# Editing a minibinder against a STAS/SEC14 domain

The target is a STAS/SEC14 domain-containing protein from Chromatiales.

Target sequence: MPAVFESVLDGTLVFRVSGKLHADDFLSAWHAGEEQIREEGSICILVIYDGFEGWDDDLIGEVSNPGFMEEQDDLIEKIAVVGEERWREPTELFMLKGLRKAAVEYFEPGQESLARAWLEA

Starting binder: SLIEFRDEFLEFLDEDLRELYTKGFKRNDEEIERILERARAYIREIRKEYEERGPSEFSKDEKYLILSIARELFKVYIFLIKIEEEQ

Backbone model:
Amino acid sequence: MPAVFESVLDGTLVFRVSGKLHADDFLSAWHAGEEQIREEGSICILVIYDGFEGWDDDLIGEVSNPGFMEEQDDLIEKIAVVGEERWREPTELFMLKGLRKAAVEYFEPGQESLARAWLEA
Amino acid sequence: SLIEFRDEFLEFLDEDLRELYTKGFKRNDEEIERILERARAYIREIRKEYEERGPSEFSKDEKYLILSIARELFKVYIFLIKIEEEQ
């Protein structure tokens, strides 16, 4: 099972994803987000791909979950993803860029500092 | 309407993906890019409407349709990535 690491820094949840992202990993991240929203009222998210290999089949089946319809989705302010160009378009779709309230931006490898600065703006 | 758009989009994707499976080959990059460009165009139109109206102006039914379209396009991208890896 690929590791998904969490940390919280001033209302930003940080995840590192290696290998394939599984449904259990996604649900764990969602639960961490819910707890942070309860404590802070809103959150930002930083996802860092580190040897990312895509989404497992079990998670692809789960993306039908209507994140659009959950009240907590509006409390996500910004989502930044740092990863290789090949994953940009599917990631932007997975994160519903331009189709939800949260601002979603994709950054190139090595641009973690820029991503963090964008999240704080 | 978003329902007609979704139905046309899904029918398009099903026919193109079925052709790929039927041929038993990976398609050339030009055919893959044409499929992706049509999908991008659909998403651009939805994003444009979303920007003009704002997220809170969409009905629950419209949001479900938008999610359905985004989900199917996501599956297309994942399918195409798998095909390229098999080359």

Every structure and outcome here is a computed prediction, not a laboratory measurement.

## Round 1

Problem: Relative to the starting design, the first incumbent, is the I43V, P55F, K82I variant predicted to bind more tightly or more loosely?

Solution: More loosely, so the start stays. In helix 2, the shorter V43 only grazes target L93, which isoleucine rests against. Loop residue F55 meets target R100, while in helix 3 the uncharged I82 forfeits a salt bridge to target D57. No single edit can be blamed.

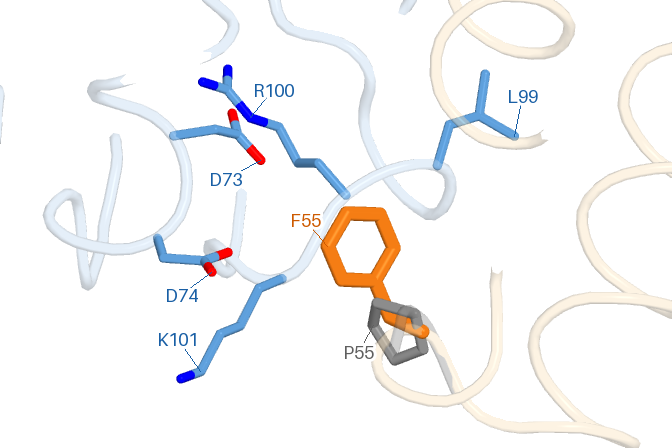
P55F near target L99, R100 and K101, with the old side chain gray, the new one orange and target residues blue. Throughout, dashed lines are the polar contacts of just the one model drawn; a bond that most other predictions lack is treated as absent in the text.

## Round 2

Problem: Is I46L tolerated without loss of predicted affinity?

Solution: Yes, and it even improves, making this the incumbent. Both isomers lie against target L99 from helix 2, and some contacts elsewhere disappear, so contacts do not explain the gain. Leucine may fit better, or help because it favors helices more than isoleucine does.

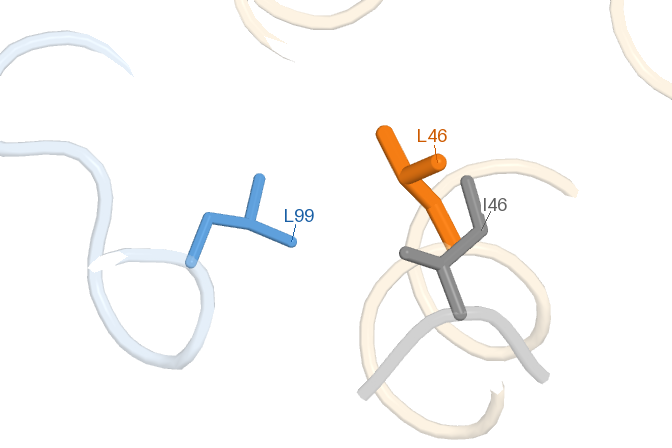
I46L beside target L99.

## Round 3

Problem: Is the Y77W, I81M, E85D variant a weaker or stronger predicted partner?

Solution: Apparently neither, and the incumbent stays. Along helix 3, W77 covers target E89 and P90 as tyrosine does, and the shorter D85 still pairs with target R86. Flexible M81 settles against target W87 and P90, without net benefit in this combination.

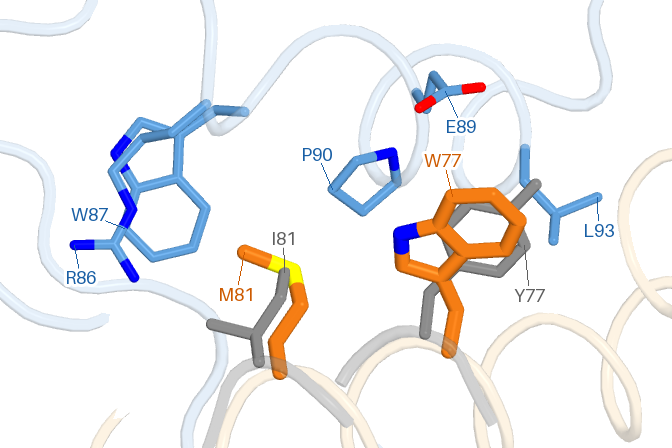
Y77W and I81M near target W87, E89 and P90.

## Round 4

Problem: Should the L46F, R47Y, F74L variant be expected to bind worse than the incumbent?

Solution: Yes, worse, so it is dropped. F46 still meets target L99, and neighboring Y47 retains arginine's hydrogen bond to the target K97 backbone. In helix 3, F74 spans target W55, P90, L93 and F94, whereas L74 misses L93. Poorer filling of this hydrophobic patch may contribute, as may binder Y50 leaving target G98 and R100.

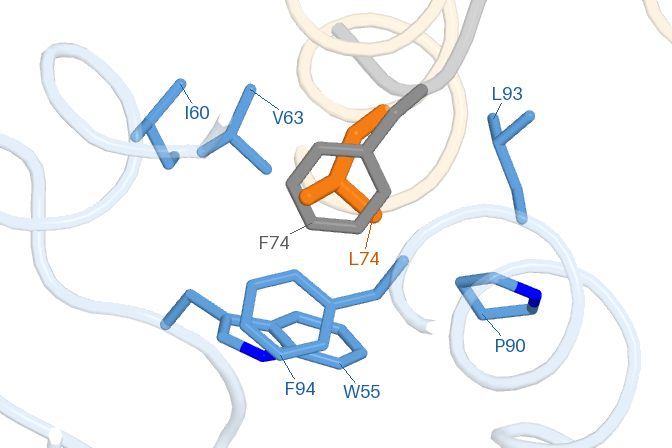
F74L among target W55, P90, L93 and F94.

## Round 5

Problem: Do K60M, Y64F, L73E and F74I bring about stronger predicted binding?

Solution: No, it weakens, and the incumbent holds. All sit in helix 3. M60 reaches target E70, and F64 keeps tyrosine's contact with target M69. E73, however, puts a charge against nonpolar target L93, while I74 gains target I60 but loses W55 and P90. Either change could be costly.

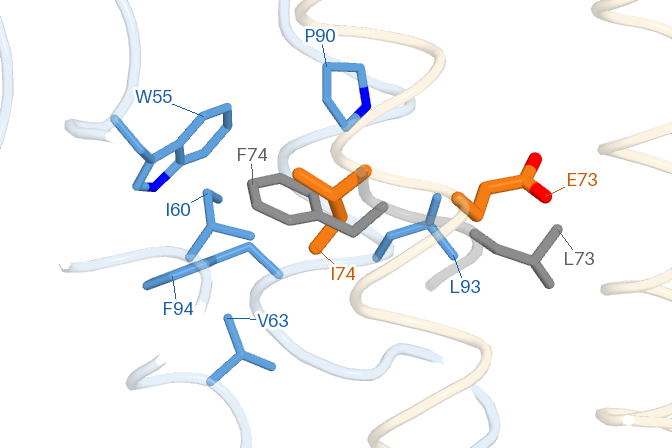
F74I and L73E near target W55, I60, P90, L93 and F94.

## Round 6

Problem: Is the L46M, R47D, Y50L variant a predicted upgrade for binding?

Solution: No, it is a large downgrade and is discarded. M46 stays on target L99, but short, acidic D47 loses the hydrogen bond to the target K97 backbone and hardly reaches G98 or L99. L50 touches only target L99, where tyrosine also covers G98 and R100. Helix 2 probably needs more reach to hold this target loop.

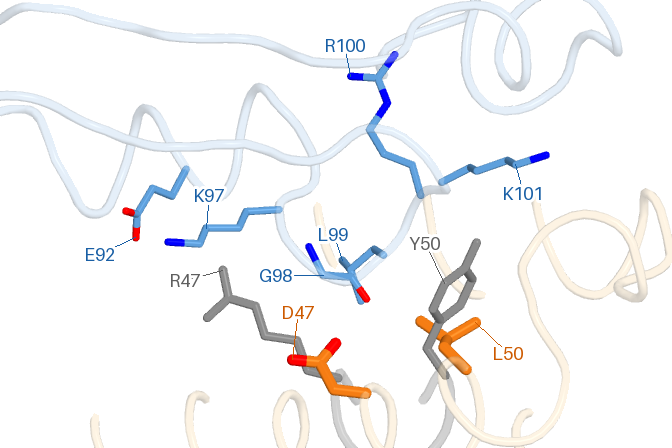
R47D and Y50L beside the target loop from K97 to K101.

## Round 7

Problem: Relative to the incumbent, is the R47L, K60H, F74M, K82R variant modelled as a tighter or looser binder?

Solution: Looser, so nothing carries forward. L47's hydrocarbon side chain cannot hydrogen-bond to the target K97 backbone, and M74 trades target P90 for I60. H60 picks up target M69. R82 keeps the bridge to target D57 but approaches the like-charged target K20. The possible costs cannot be separated.

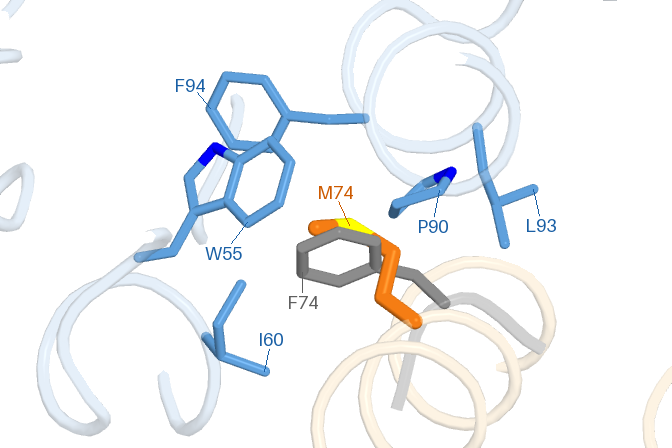
F74M among target W55, I60, P90, L93 and F94.

## Round 8

Problem: Are I43A, Y64R and I81M tolerated without loss of computed affinity?

Solution: Yes, it even rises, and all three join the incumbent. M81 lies against target W87 and P90, where isoleucine makes only glancing contact. A43 mostly releases target L93, and R64 leaves target M69. Meanwhile, binder R71 gains a hydrogen bond to the target F68 backbone, and binder K75 gains one to target S64. Helix 3 may be seated better, though no one edit earns the credit.

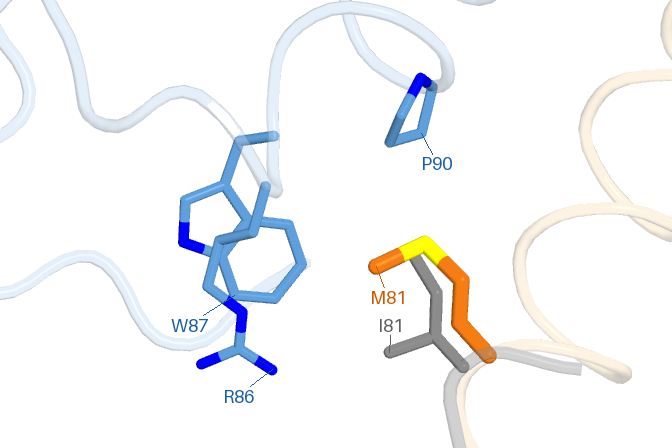
I81M beside target R86, W87 and P90.

## Round 9

Problem: Is the D61E, I78V, E86A variant a weaker or stronger partner in the prediction?

Solution: Neither, it appears, so the incumbent remains. Binder positions 61 and 86, in helix 3, have no lasting target contact before or after. V78, one carbon smaller than isoleucine, keeps target W55 but loses P90, a contact that seems dispensable here.

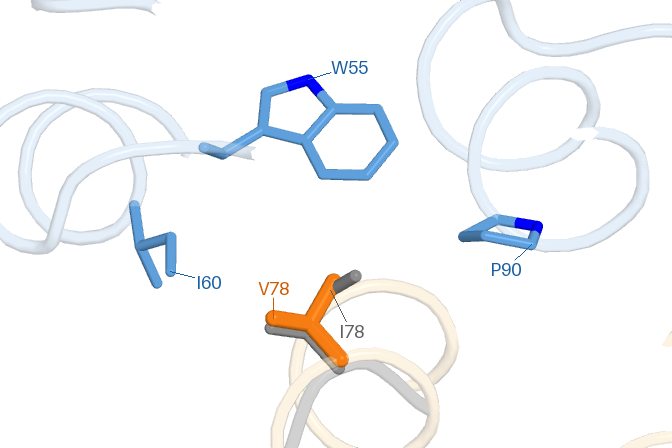
I78V near target W55, I60 and P90.

## Round 10

Problem: Is the A43L, K75L, Y77A, I78V variant expected to bind worse than the incumbent?

Solution: Yes, far worse, and it is set aside. L43 regains target L93, but L75 loses the hydrogen bond to target S64 and most contact with I60. A77 touches only target P90, giving up tyrosine's hydrogen bond to E89 and its cover of E89 and L93. V78 again misses target P90. Since round 9 tolerates that, the losses at binder 75 and 77 are likelier causes.

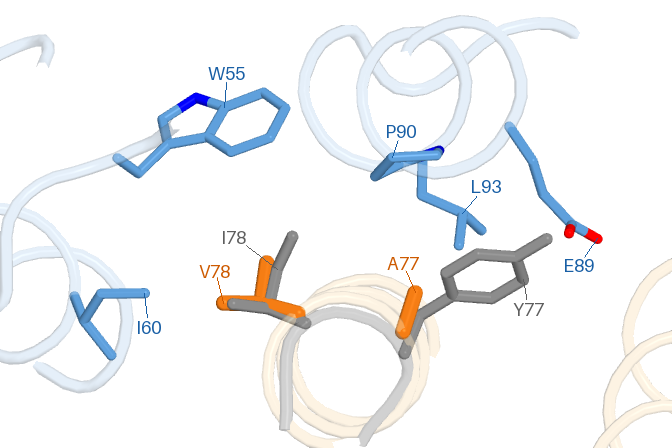
Y77A and I78V near target W55, E89, P90 and L93.

## Round 11

Problem: Do A39I, L67T, Y77W and E85D produce stronger computed binding than the incumbent's?

Solution: Yes, and all four carry forward. W77 covers target E89, P90 and L93 without tyrosine's hydrogen bond, suggesting that a broad ring matters more than the hydroxyl. D85 retains target R86. I39, in helix 2, just brushes target L93, while T67, in helix 3, leaves target E70 and only skims L96. Y77W and E85D also feature in round 3's tie, so the gain may depend on the other edits or the changed background.

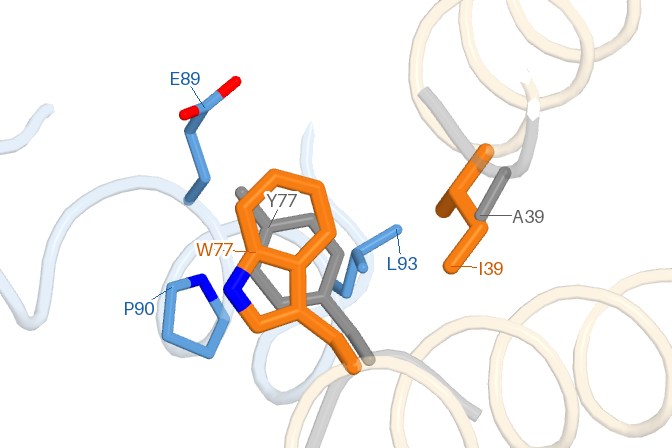
Y77W and A39I near target E89, P90 and L93.

## Round 12

Problem: Is the L46V, R47L, R64V variant an upgrade in predicted binding?

Solution: No, it is a steep downgrade, and the incumbent stands. V46 falls short of target L99, L47 loses target G98 and the K97 backbone bond, and binder Y50 comes away from target L99 and R100. The hold on this loop seems to unravel. V64 also removes the salt bridge that the incumbent's R64 now makes with target E70.

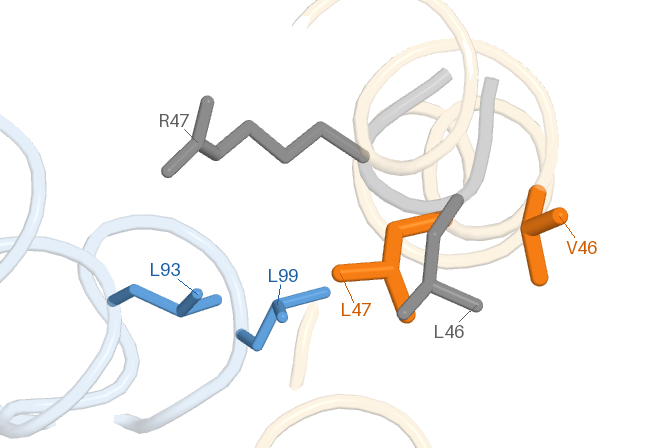
R47L and L46V near target L93 and L99, with the old binder laid onto the new pose.

## Round 13

Problem: Relative to the incumbent, is the E11R, F25G, E57S variant predicted to be tighter or looser on the target?

Solution: Tighter, and it becomes the incumbent. Binder position 11 lies in helix 1, and 25 and 57 lie in loops. None holds a target contact before or after, so contacts leave the gain unexplained. An effect on the binder's own fold is possible.

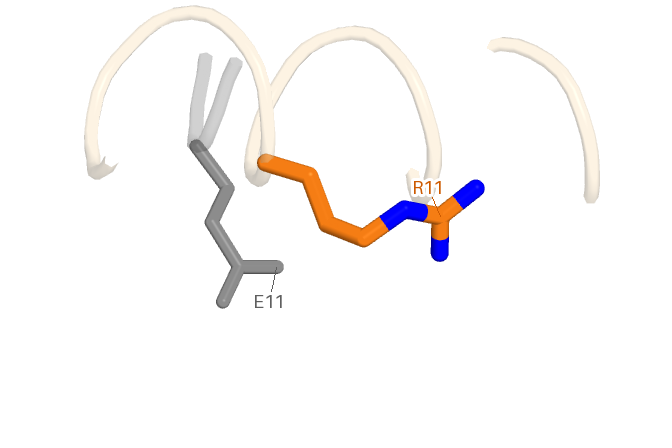
E11R, with no target residue close enough to draw.

## Round 14

Problem: Are D7N, A41S, R71G and I78V tolerated without loss of modelled affinity?

Solution: Yes, with it essentially unchanged, so the incumbent stays. N7 in helix 1 and S41 in helix 2 remain off the interface, and V78 sheds target P90. G71 gives up arginine's hydrogen bonds to the backbone of target V63, N65 and F68. A new hydrogen bond from binder E72 to target S64 may partly compensate.

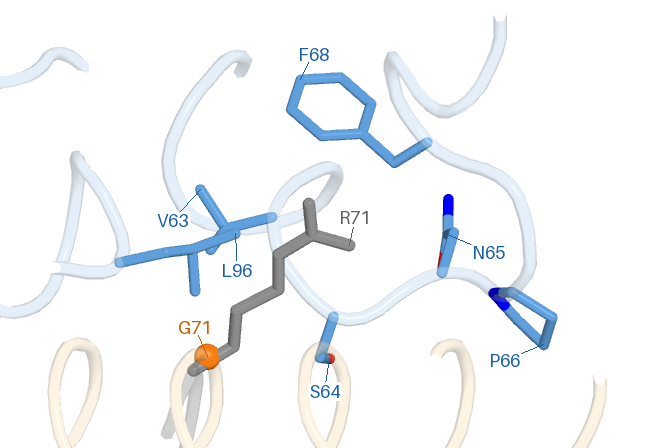
R71G near target V63, S64, N65 and F68.

## Round 15

Problem: Is the E51K, I78V, K82E variant a weaker or stronger predicted partner?

Solution: Apparently neither, and it is not adopted. Binder position 51, in helix 2, stays clear of the target, and V78 keeps only target W55. E82 replaces the salt bridge to target D57 with neighboring negative charges, suggesting that this pair contributes little.

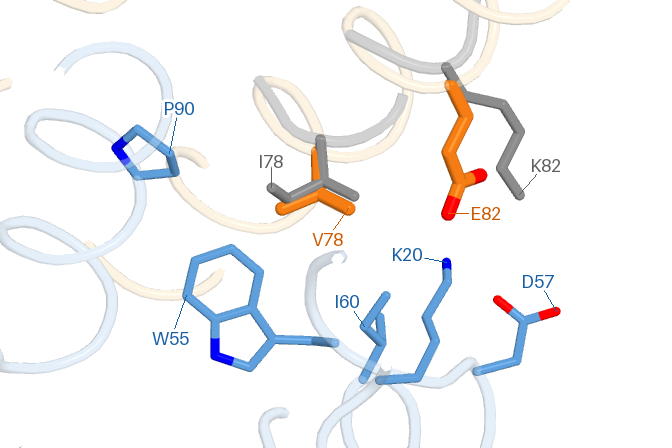
I78V and K82E near target W55, D57 and P90.

## Round 16

Problem: Should the F5M, S56D, K82E variant be expected to bind worse than the incumbent?

Solution: No, about the same, so the incumbent is kept. Binder position 5, in helix 1, remains out of contact. Loop residue D56 gains a salt bridge to target K101, while E82 again faces target D57. These changes may cancel, or both may be minor.

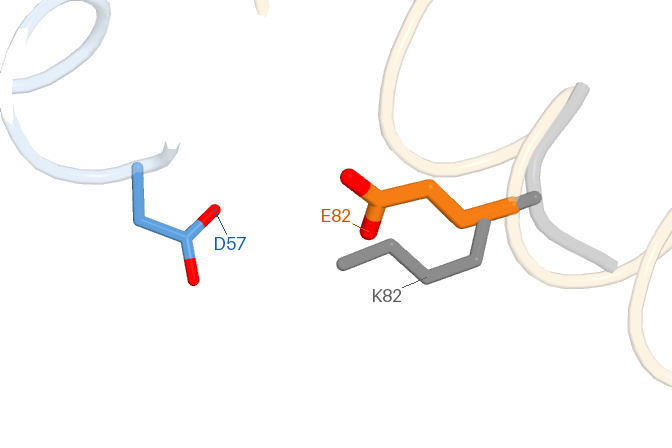
K82E beside target D57.

## Round 17

Problem: Do N28R, K48R and I78V bring about stronger predicted binding?

Solution: No, it matches that of the incumbent, which stays. Binder positions 28, in a loop, and 48, in helix 2, do not engage the target. V78 loses target P90 and binder T67 slips off target L96, at no evident net cost.

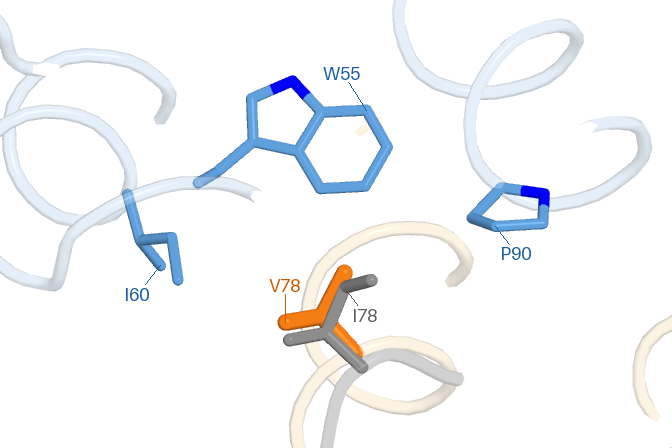
I78V near target W55, I60 and P90.

## The final design and what the target wants

The best design comes from round 13 and is predicted to bind far better than the start, with a confidently modelled interface. It carries E11R, F25G, A39I, I43A, I46L, E57S, Y64R, L67T, Y77W, I81M and E85D.

Final binder: SLIEFRDEFLRFLDEDLRELYTKGGKRNDEEIERILERIRAYARELRKEYEERGPSSFSKDEKRLITSIARELFKVWIFLMKIEDEQ

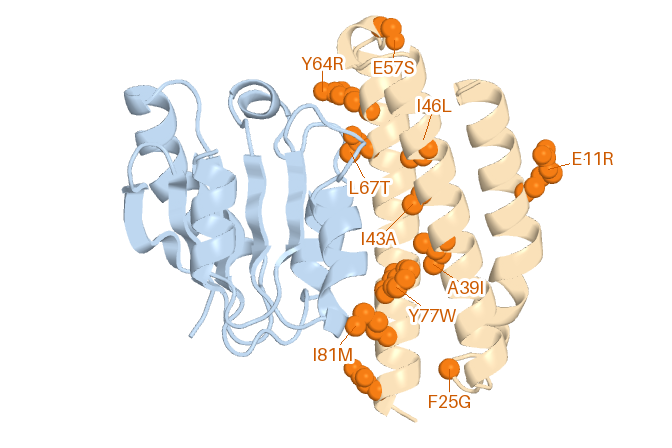
The final complex, target pale blue and binder pale orange, with side chains that differ from the start as orange spheres.

The predictions favor a binder that holds two regions. Against the target's K97 to R100 loop, helix 2 does best with leucine at 46, long, hydrogen-bonding arginine at 47 and tyrosine at 50. Only L46 is tested alone. Against the hydrophobic patch of target W55, P90, L93 and F94, helix 3 does best with phenylalanine at 74 and a large aromatic at 77, flanked by nonpolar L73, isoleucine or valine at 78, and M81.

Around these regions, the best design pairs binder R40, R64 and D85 with target E89, E70 and R86, and binder K75 hydrogen-bonds to target S64. Binder R71 and K82 seem replaceable despite their polar contacts.

The predictions argue against shortening binder 47 or 50, stripping the ring from 77, or putting an aliphatic residue at 74. Every variant that does so fares worse, though always with other edits present.